# Substitutions in a minibinder against hydroxyacylglutathione hydrolase

The target is a bacterial hydroxyacylglutathione hydrolase.

Target sequence: MKVHIIPCLKDNYSYIIHDEANDYACVVDPSEANPIIDFIKKKNIKLKYILNTHHHYDHVGGNELIKKEFDAKVIGFNNDKERIPFIDIKLKDQEIWSSDNFTAKVFHIPGHTSGHICFHFYKDNFLFTGDTLFSLGCGRIFEGTYEQMFNSLKIIKSFPEETLIYCGHEYTSKNAEFCLQNDPSNSELIKKISKINALVKKGEPTIPSSLKEEIACNVFLRAKDVKMFSKLRDLKDNF

Starting binder sequence: MEEIRRLFKRLFSKADRDEDIMLINELHAQLWRARYAYEKGEITPEELEKFEDDLEKLLKEIEKKLDRRKQ

All structures and substitution effects described here are inferred from computational predictions, not measured.

## Asp18Tyr + Trp32Pro + Tyr36His

Modeling suggests that with these substitutions the binder loses much of its affinity. In the starting design, binder Asp18 forms a salt bridge with target Arg140, Trp32 rests on target Arg83, Pro85 and Phe86, and Tyr36 lies against target Lys81 and Glu82. The variant cannot be placed reliably. Proline may disrupt helix 2, which carries all three positions, but its effect is not isolated.

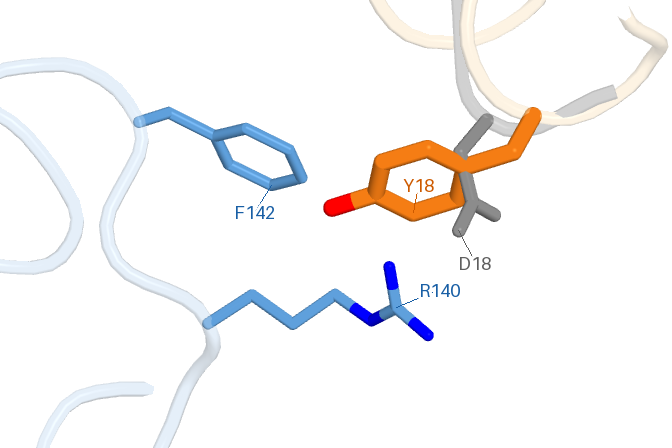
Asp18Tyr near target Arg140 and Phe142, overlaid on the earlier pose, with the old side chain gray, the new one orange and target residues blue. Only one of the repeated predictions is pictured each time, with dashes for its possible hydrogen bonds; the discussion ignores those that don't recur across predictions.

## Met22Glu + Glu42Lys

This pair is a probable impairment to binding. Binder residue 22 touches target Phe142 as either methionine or glutamate, while loop residue 42 makes no lasting contact in either form. The contacts therefore do not explain the loss.

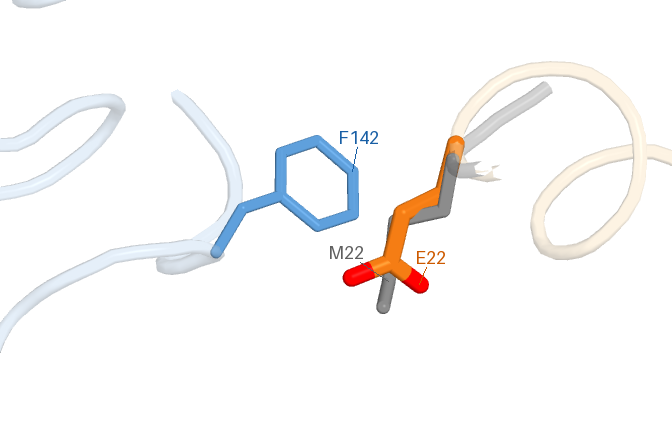
Met22Glu beside target Phe142.

## Trp32Phe + Glu42Lys

Given these changes, the model expects greatly diminished binding. Phenylalanine offers a smaller ring than tryptophan to target Arg83, Pro85 and Phe86, and the binder's loop charge is again reversed. With no dependable pose, the cause remains open.

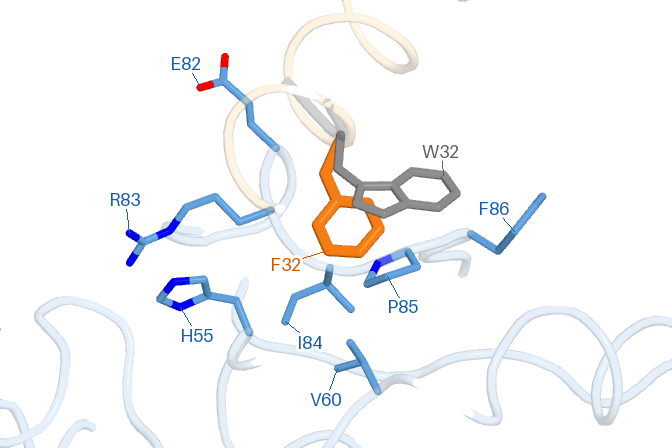
Trp32Phe overlaid on the earlier pose, near target Arg83, Pro85 and Phe86.

## Asp18Ile + Asn25Ile + Tyr36His

This variant probably binds far worse. Binder Asn25 originally nestles against target His56 and Tyr57 and hydrogen-bonds to the Tyr57 backbone. Isoleucine side chains can supply neither that bond nor the salt bridge at position 18. Lost polar pairing is a plausible cause, although the new arrangement is uncertain.

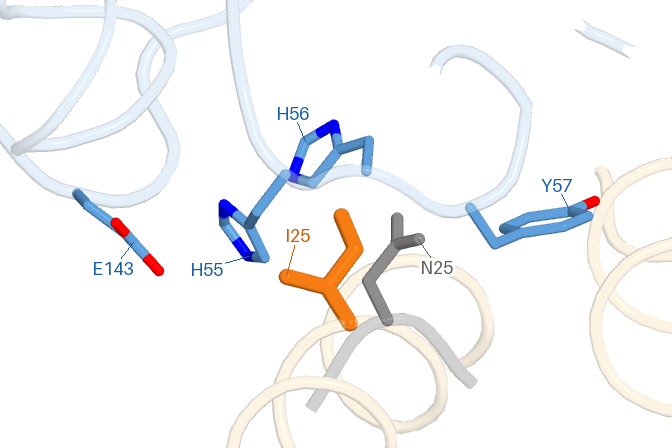
Asn25Ile overlaid on the earlier pose, near target His55, His56, Tyr57 and Glu143.

## Met22Leu + Trp32Asp

Modeling suggests a large loss of affinity from this pair. Leucine keeps binder position 22 hydrophobic, whereas aspartate brings a charge toward target Pro85 and Phe86 and is a poor helix former. Aspartate is thus the likelier culprit, but no trustworthy pose confirms it.

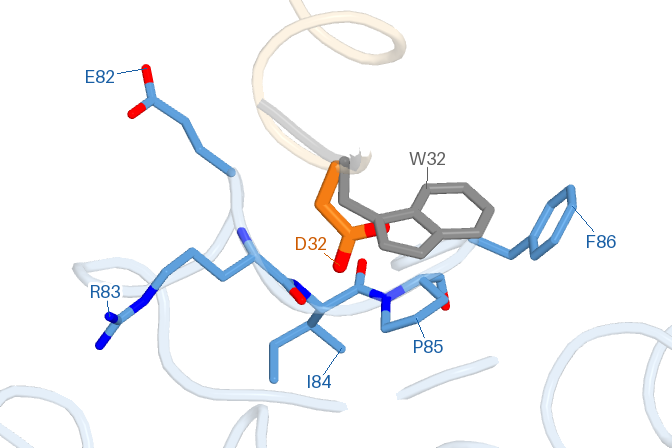
Trp32Asp overlaid on the earlier pose, near target Arg83, Pro85 and Phe86.

## Met22Ser + Ala29Leu

The predicted result is severe impairment. Binder Ala29 sits against target Arg83, where leucine may not fit, and serine offers target Phe142 less surface than methionine. The variant's placement is unresolved, and either change could be responsible.

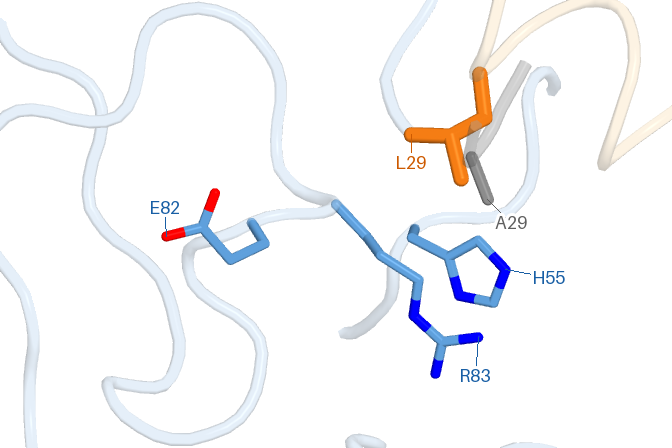
Ala29Leu near target His55, Glu82 and Arg83.

## Trp32Ala + Lys60Glu

Given these substitutions, the model expects improved binding, and the variant replaces the starting sequence as the working design. Binder Ala32 still touches target Arg83 and Pro85 but no longer reaches Phe86, and binder Ile24 and Asn25 stop packing against target Tyr57. Position 60, on helix 3, has no steady contact before or after.

Lost contacts do not explain a gain. Alanine's preference for helices or the altered surface charge might contribute.

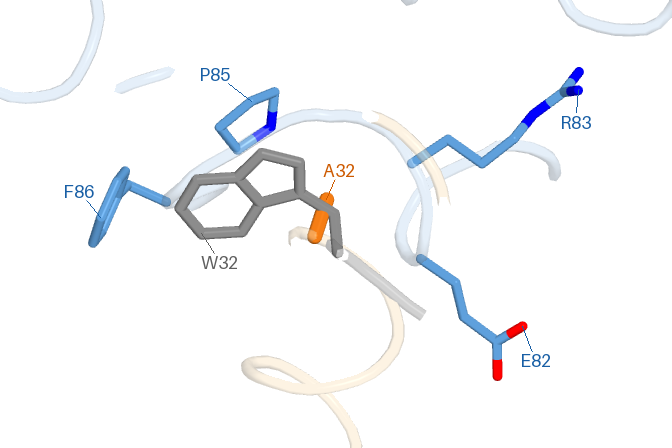
Trp32Ala near target Glu82, Arg83, Pro85 and Phe86.

## Met22Val + Arg33Lys

This variant probably binds about as well as the working design and is not adopted. Binder Val22 still meets target Phe142. Lys33 lacks arginine's salt bridge to target Glu82, but keeps the backbone hydrogen bond to it and the packing against Glu82 and Arg83. It also avoids a close like-charge approach to Arg83, which may offset the missing bridge.

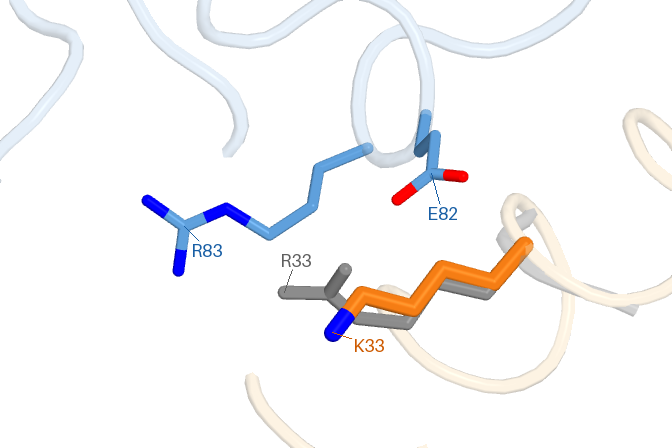
Arg33Lys beside target Glu82 and Arg83.

## Ala32Phe + Arg35Leu + Tyr36Asn

Modeling suggests that the binder retains its affinity, and the working design stands. The pose shifts, however. Binder Phe32 meets target Pro85 and Phe86, while Leu35 and Asn36 only graze target Phe86 and Glu82, where their predecessors packed. Binder Arg33 loses its backbone bond and packing.

On helix 1, binder Arg5, Phe8 and Lys9 gain contacts with target Glu64, Tyr57 and Leu9, respectively, which may compensate.

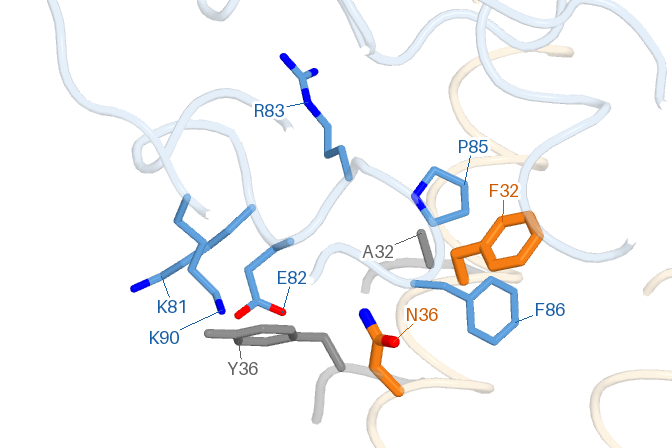
Ala32Phe + Tyr36Asn near target Lys81, Glu82, Arg83, Pro85 and Phe86.

## Met22Glu + Ala32Trp + Ile62Val

These substitutions probably impair binding. Binder Trp32 regains target Phe86, Ile24 regains target Tyr57, and Glu22 stays on target Phe142. Position 62 has no stable contact either way. A more extensive interface is evidently no guarantee of better predicted affinity.

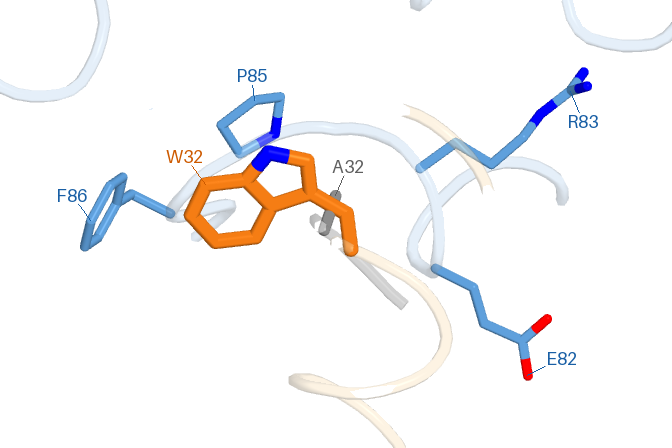
Ala32Trp near target Glu82, Arg83, Pro85 and Phe86.

## Asp18His + Met22Tyr

With this pair, the model expects diminished binding. Binder His18 packs against and hydrogen-bonds to target Arg140, but the salt bridge is gone. Tyr22 keeps contact with target Phe142, while binder Ala32 loses target Pro85. A largely neutral histidine may be a poorer partner for arginine than a carboxylate is.

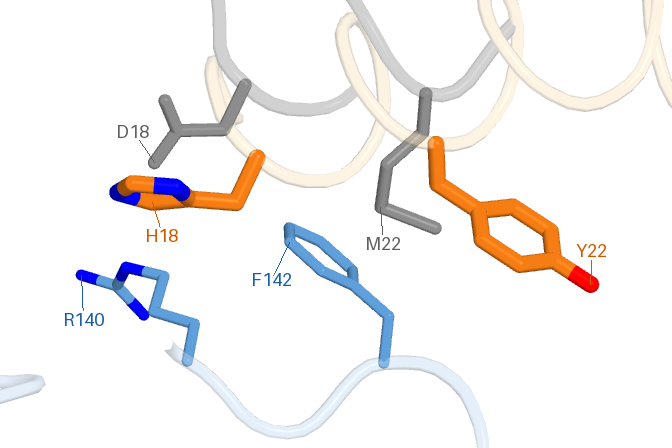
Asp18His + Met22Tyr beside target Arg140 and Phe142.

## Asp18Asn + Asn25Ser + Ala29Ser

This variant probably binds much worse. No reliable pose emerges, so the reasons are conjectural. Binder Asn18 lacks the charge that paired with target Arg140, Ser25 may be too short to reach the target Tyr57 backbone, and Ser29 favors a helix less than alanine does.

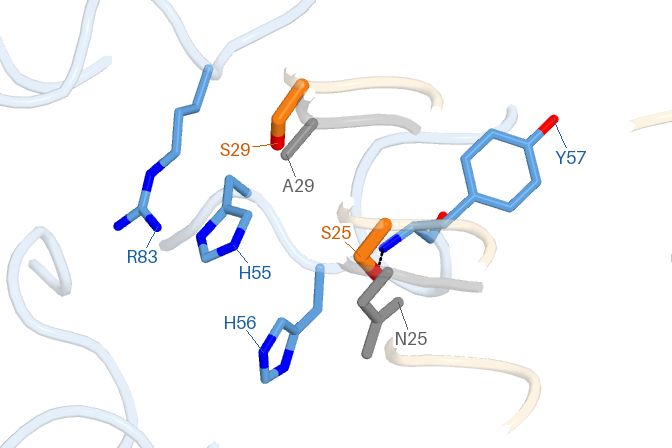
Asn25Ser + Ala29Ser near target His55, His56, Tyr57 and Arg83.

## Arg33Glu + Glu42Lys

Modeling suggests that these two charge reversals sharply reduce affinity. Binder Arg33 forms a salt bridge with target Glu82, which glutamate could instead repel. The bound geometry is uncertain, however, and Glu42Lys has now appeared in three weaker variants, so it may contribute.

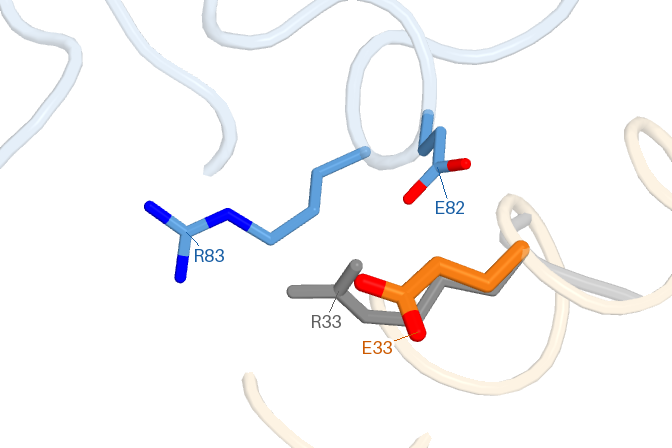
Arg33Glu overlaid on the earlier pose, beside target Glu82 and Arg83.

## Asp18Glu + Tyr36Pro

A large impairment is predicted for this pair. Binder Glu18 preserves the charge facing target Arg140. Proline removes the ring that lay against target Lys81 and Glu82 and may distort helix 2. It is the stronger suspect, though the model cannot settle on a pose.

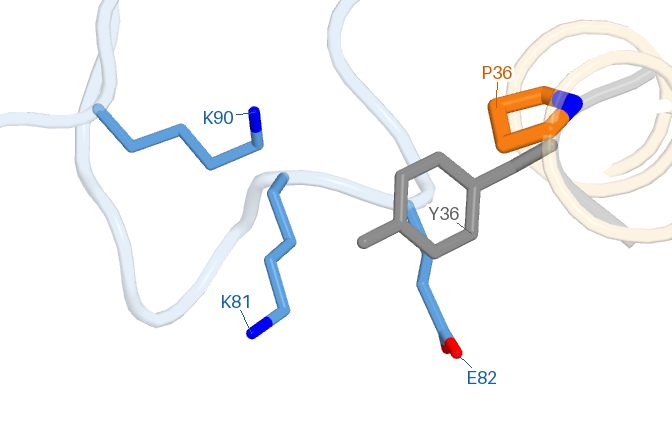
Tyr36Pro overlaid on the earlier pose, near target Lys81, Glu82 and Lys90.

## Ser13Met + Asp18Glu + Met22Glu

Given these substitutions, the model expects greatly improved binding, and all three enter the working design. Where binder Ser13 had no steady contact, Met13 lies against target Leu9 and Lys10 and makes a backbone hydrogen bond with Lys10. The longer Glu18 keeps the salt bridge to target Arg140 and adds packing against Arg140 and Phe142. Glu22 still touches Phe142.

Elsewhere on helix 1, binder Arg5 gains a salt bridge to target Glu64 and contact with Leu65, and binder Phe8 meets target Tyr57. Closer engagement of this helix plausibly helps, although no single substitution can be credited. Glu22, also present in two weaker variants, may simply be tolerated.

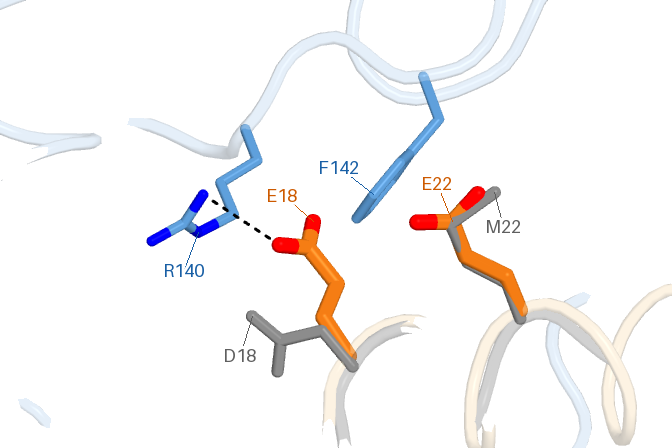
Asp18Glu + Met22Glu beside target Arg140 and Phe142.

## Lys9His + Met13Asn

This variant probably binds far worse. In the working design, binder Lys9 touches target Leu9, forms a salt bridge with target Glu32 and makes a backbone hydrogen bond with target Tyr57. Neither His9 nor Asn13 holds any steady contact, and binder Arg5 and Phe8 lose theirs too. Binder Ile24 and Asn25 regain packing against Tyr57, apparently too little to make up for helix 1.

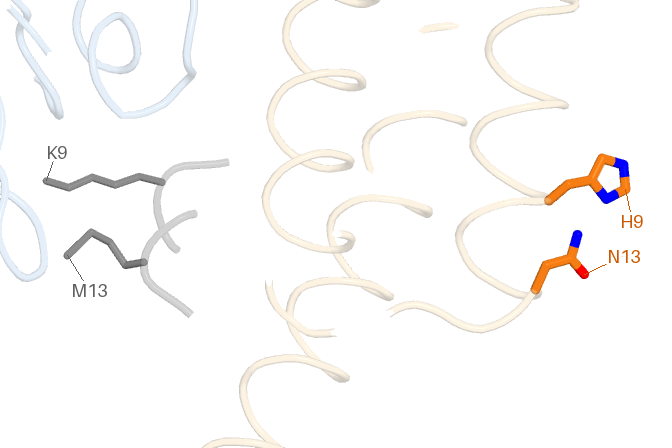
Lys9His + Met13Asn, with the old binder overlaid on the new pose and no target residue near enough to draw.

## Lys9Tyr + Ala32Trp

Modeling suggests that affinity is about unchanged, and the pair is not carried forward. Binder Tyr9 keeps the contact with target Leu9 and the bond with Tyr57 but gives up the salt bridge to target Glu32. Binder Trp32 adds contact with target Phe86. Either both differences are minor or they cancel.

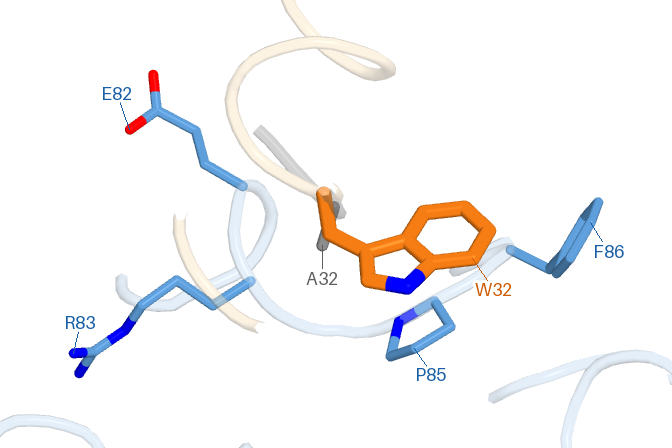
Ala32Trp beside target Glu82, Arg83, Pro85 and Phe86.

## The final design

The best design carries Ser13Met + Asp18Glu + Met22Glu + Trp32Ala + Lys60Glu. It is predicted to bind far better than the starting design, with a confidently modeled interface.

Final binder sequence: MEEIRRLFKRLFMKADREEDIELINELHAQLARARYAYEKGEITPEELEKFEDDLEKLLEEIEKKLDRRKQ

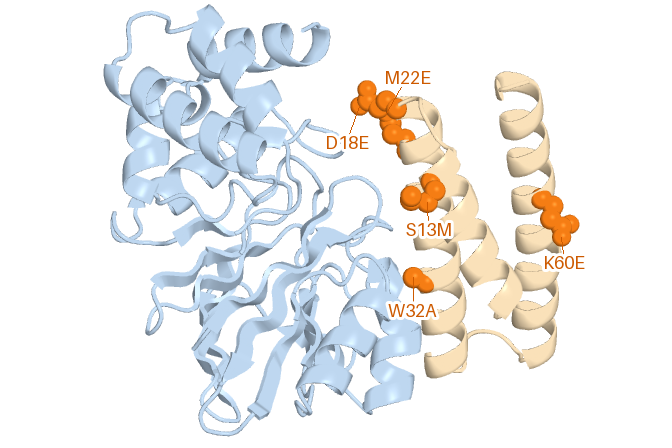
The final complex, with the target pale blue, the binder pale orange and side chains that differ from the start as orange spheres.

## What the target wants from a binder

The predictions favor a binder that engages with both helix 1 and helix 2. Because every variant combines substitutions, preferences at single positions are inferences.

On helix 1, they favor Arg5 opposite target Glu64, aromatic Phe8 and Phe12 against target Tyr57, and a long nonpolar Met13 against target Leu9 and Lys10. Binder position 9 appears to need enough reach to meet target Leu9 and Tyr57, which both lysine and tyrosine provide.

On helix 2, they favor an acidic residue at 18 for target Arg140, Asn25 for the target Tyr57 backbone, and a small Ala29 against target Arg83. Arginine or lysine at 33 suits target Glu82, with binder Tyr36 packing alongside. Position 22 reaches target Phe142 with varied side chains, and alanine suffices at 32.

The predictions disfavor combinations that put proline in helix 2, remove the charge at 18, replace Asn25 or Ala29, place an acid at 32 or 33, include Glu42Lys, or put shorter polar residues at both 9 and 13.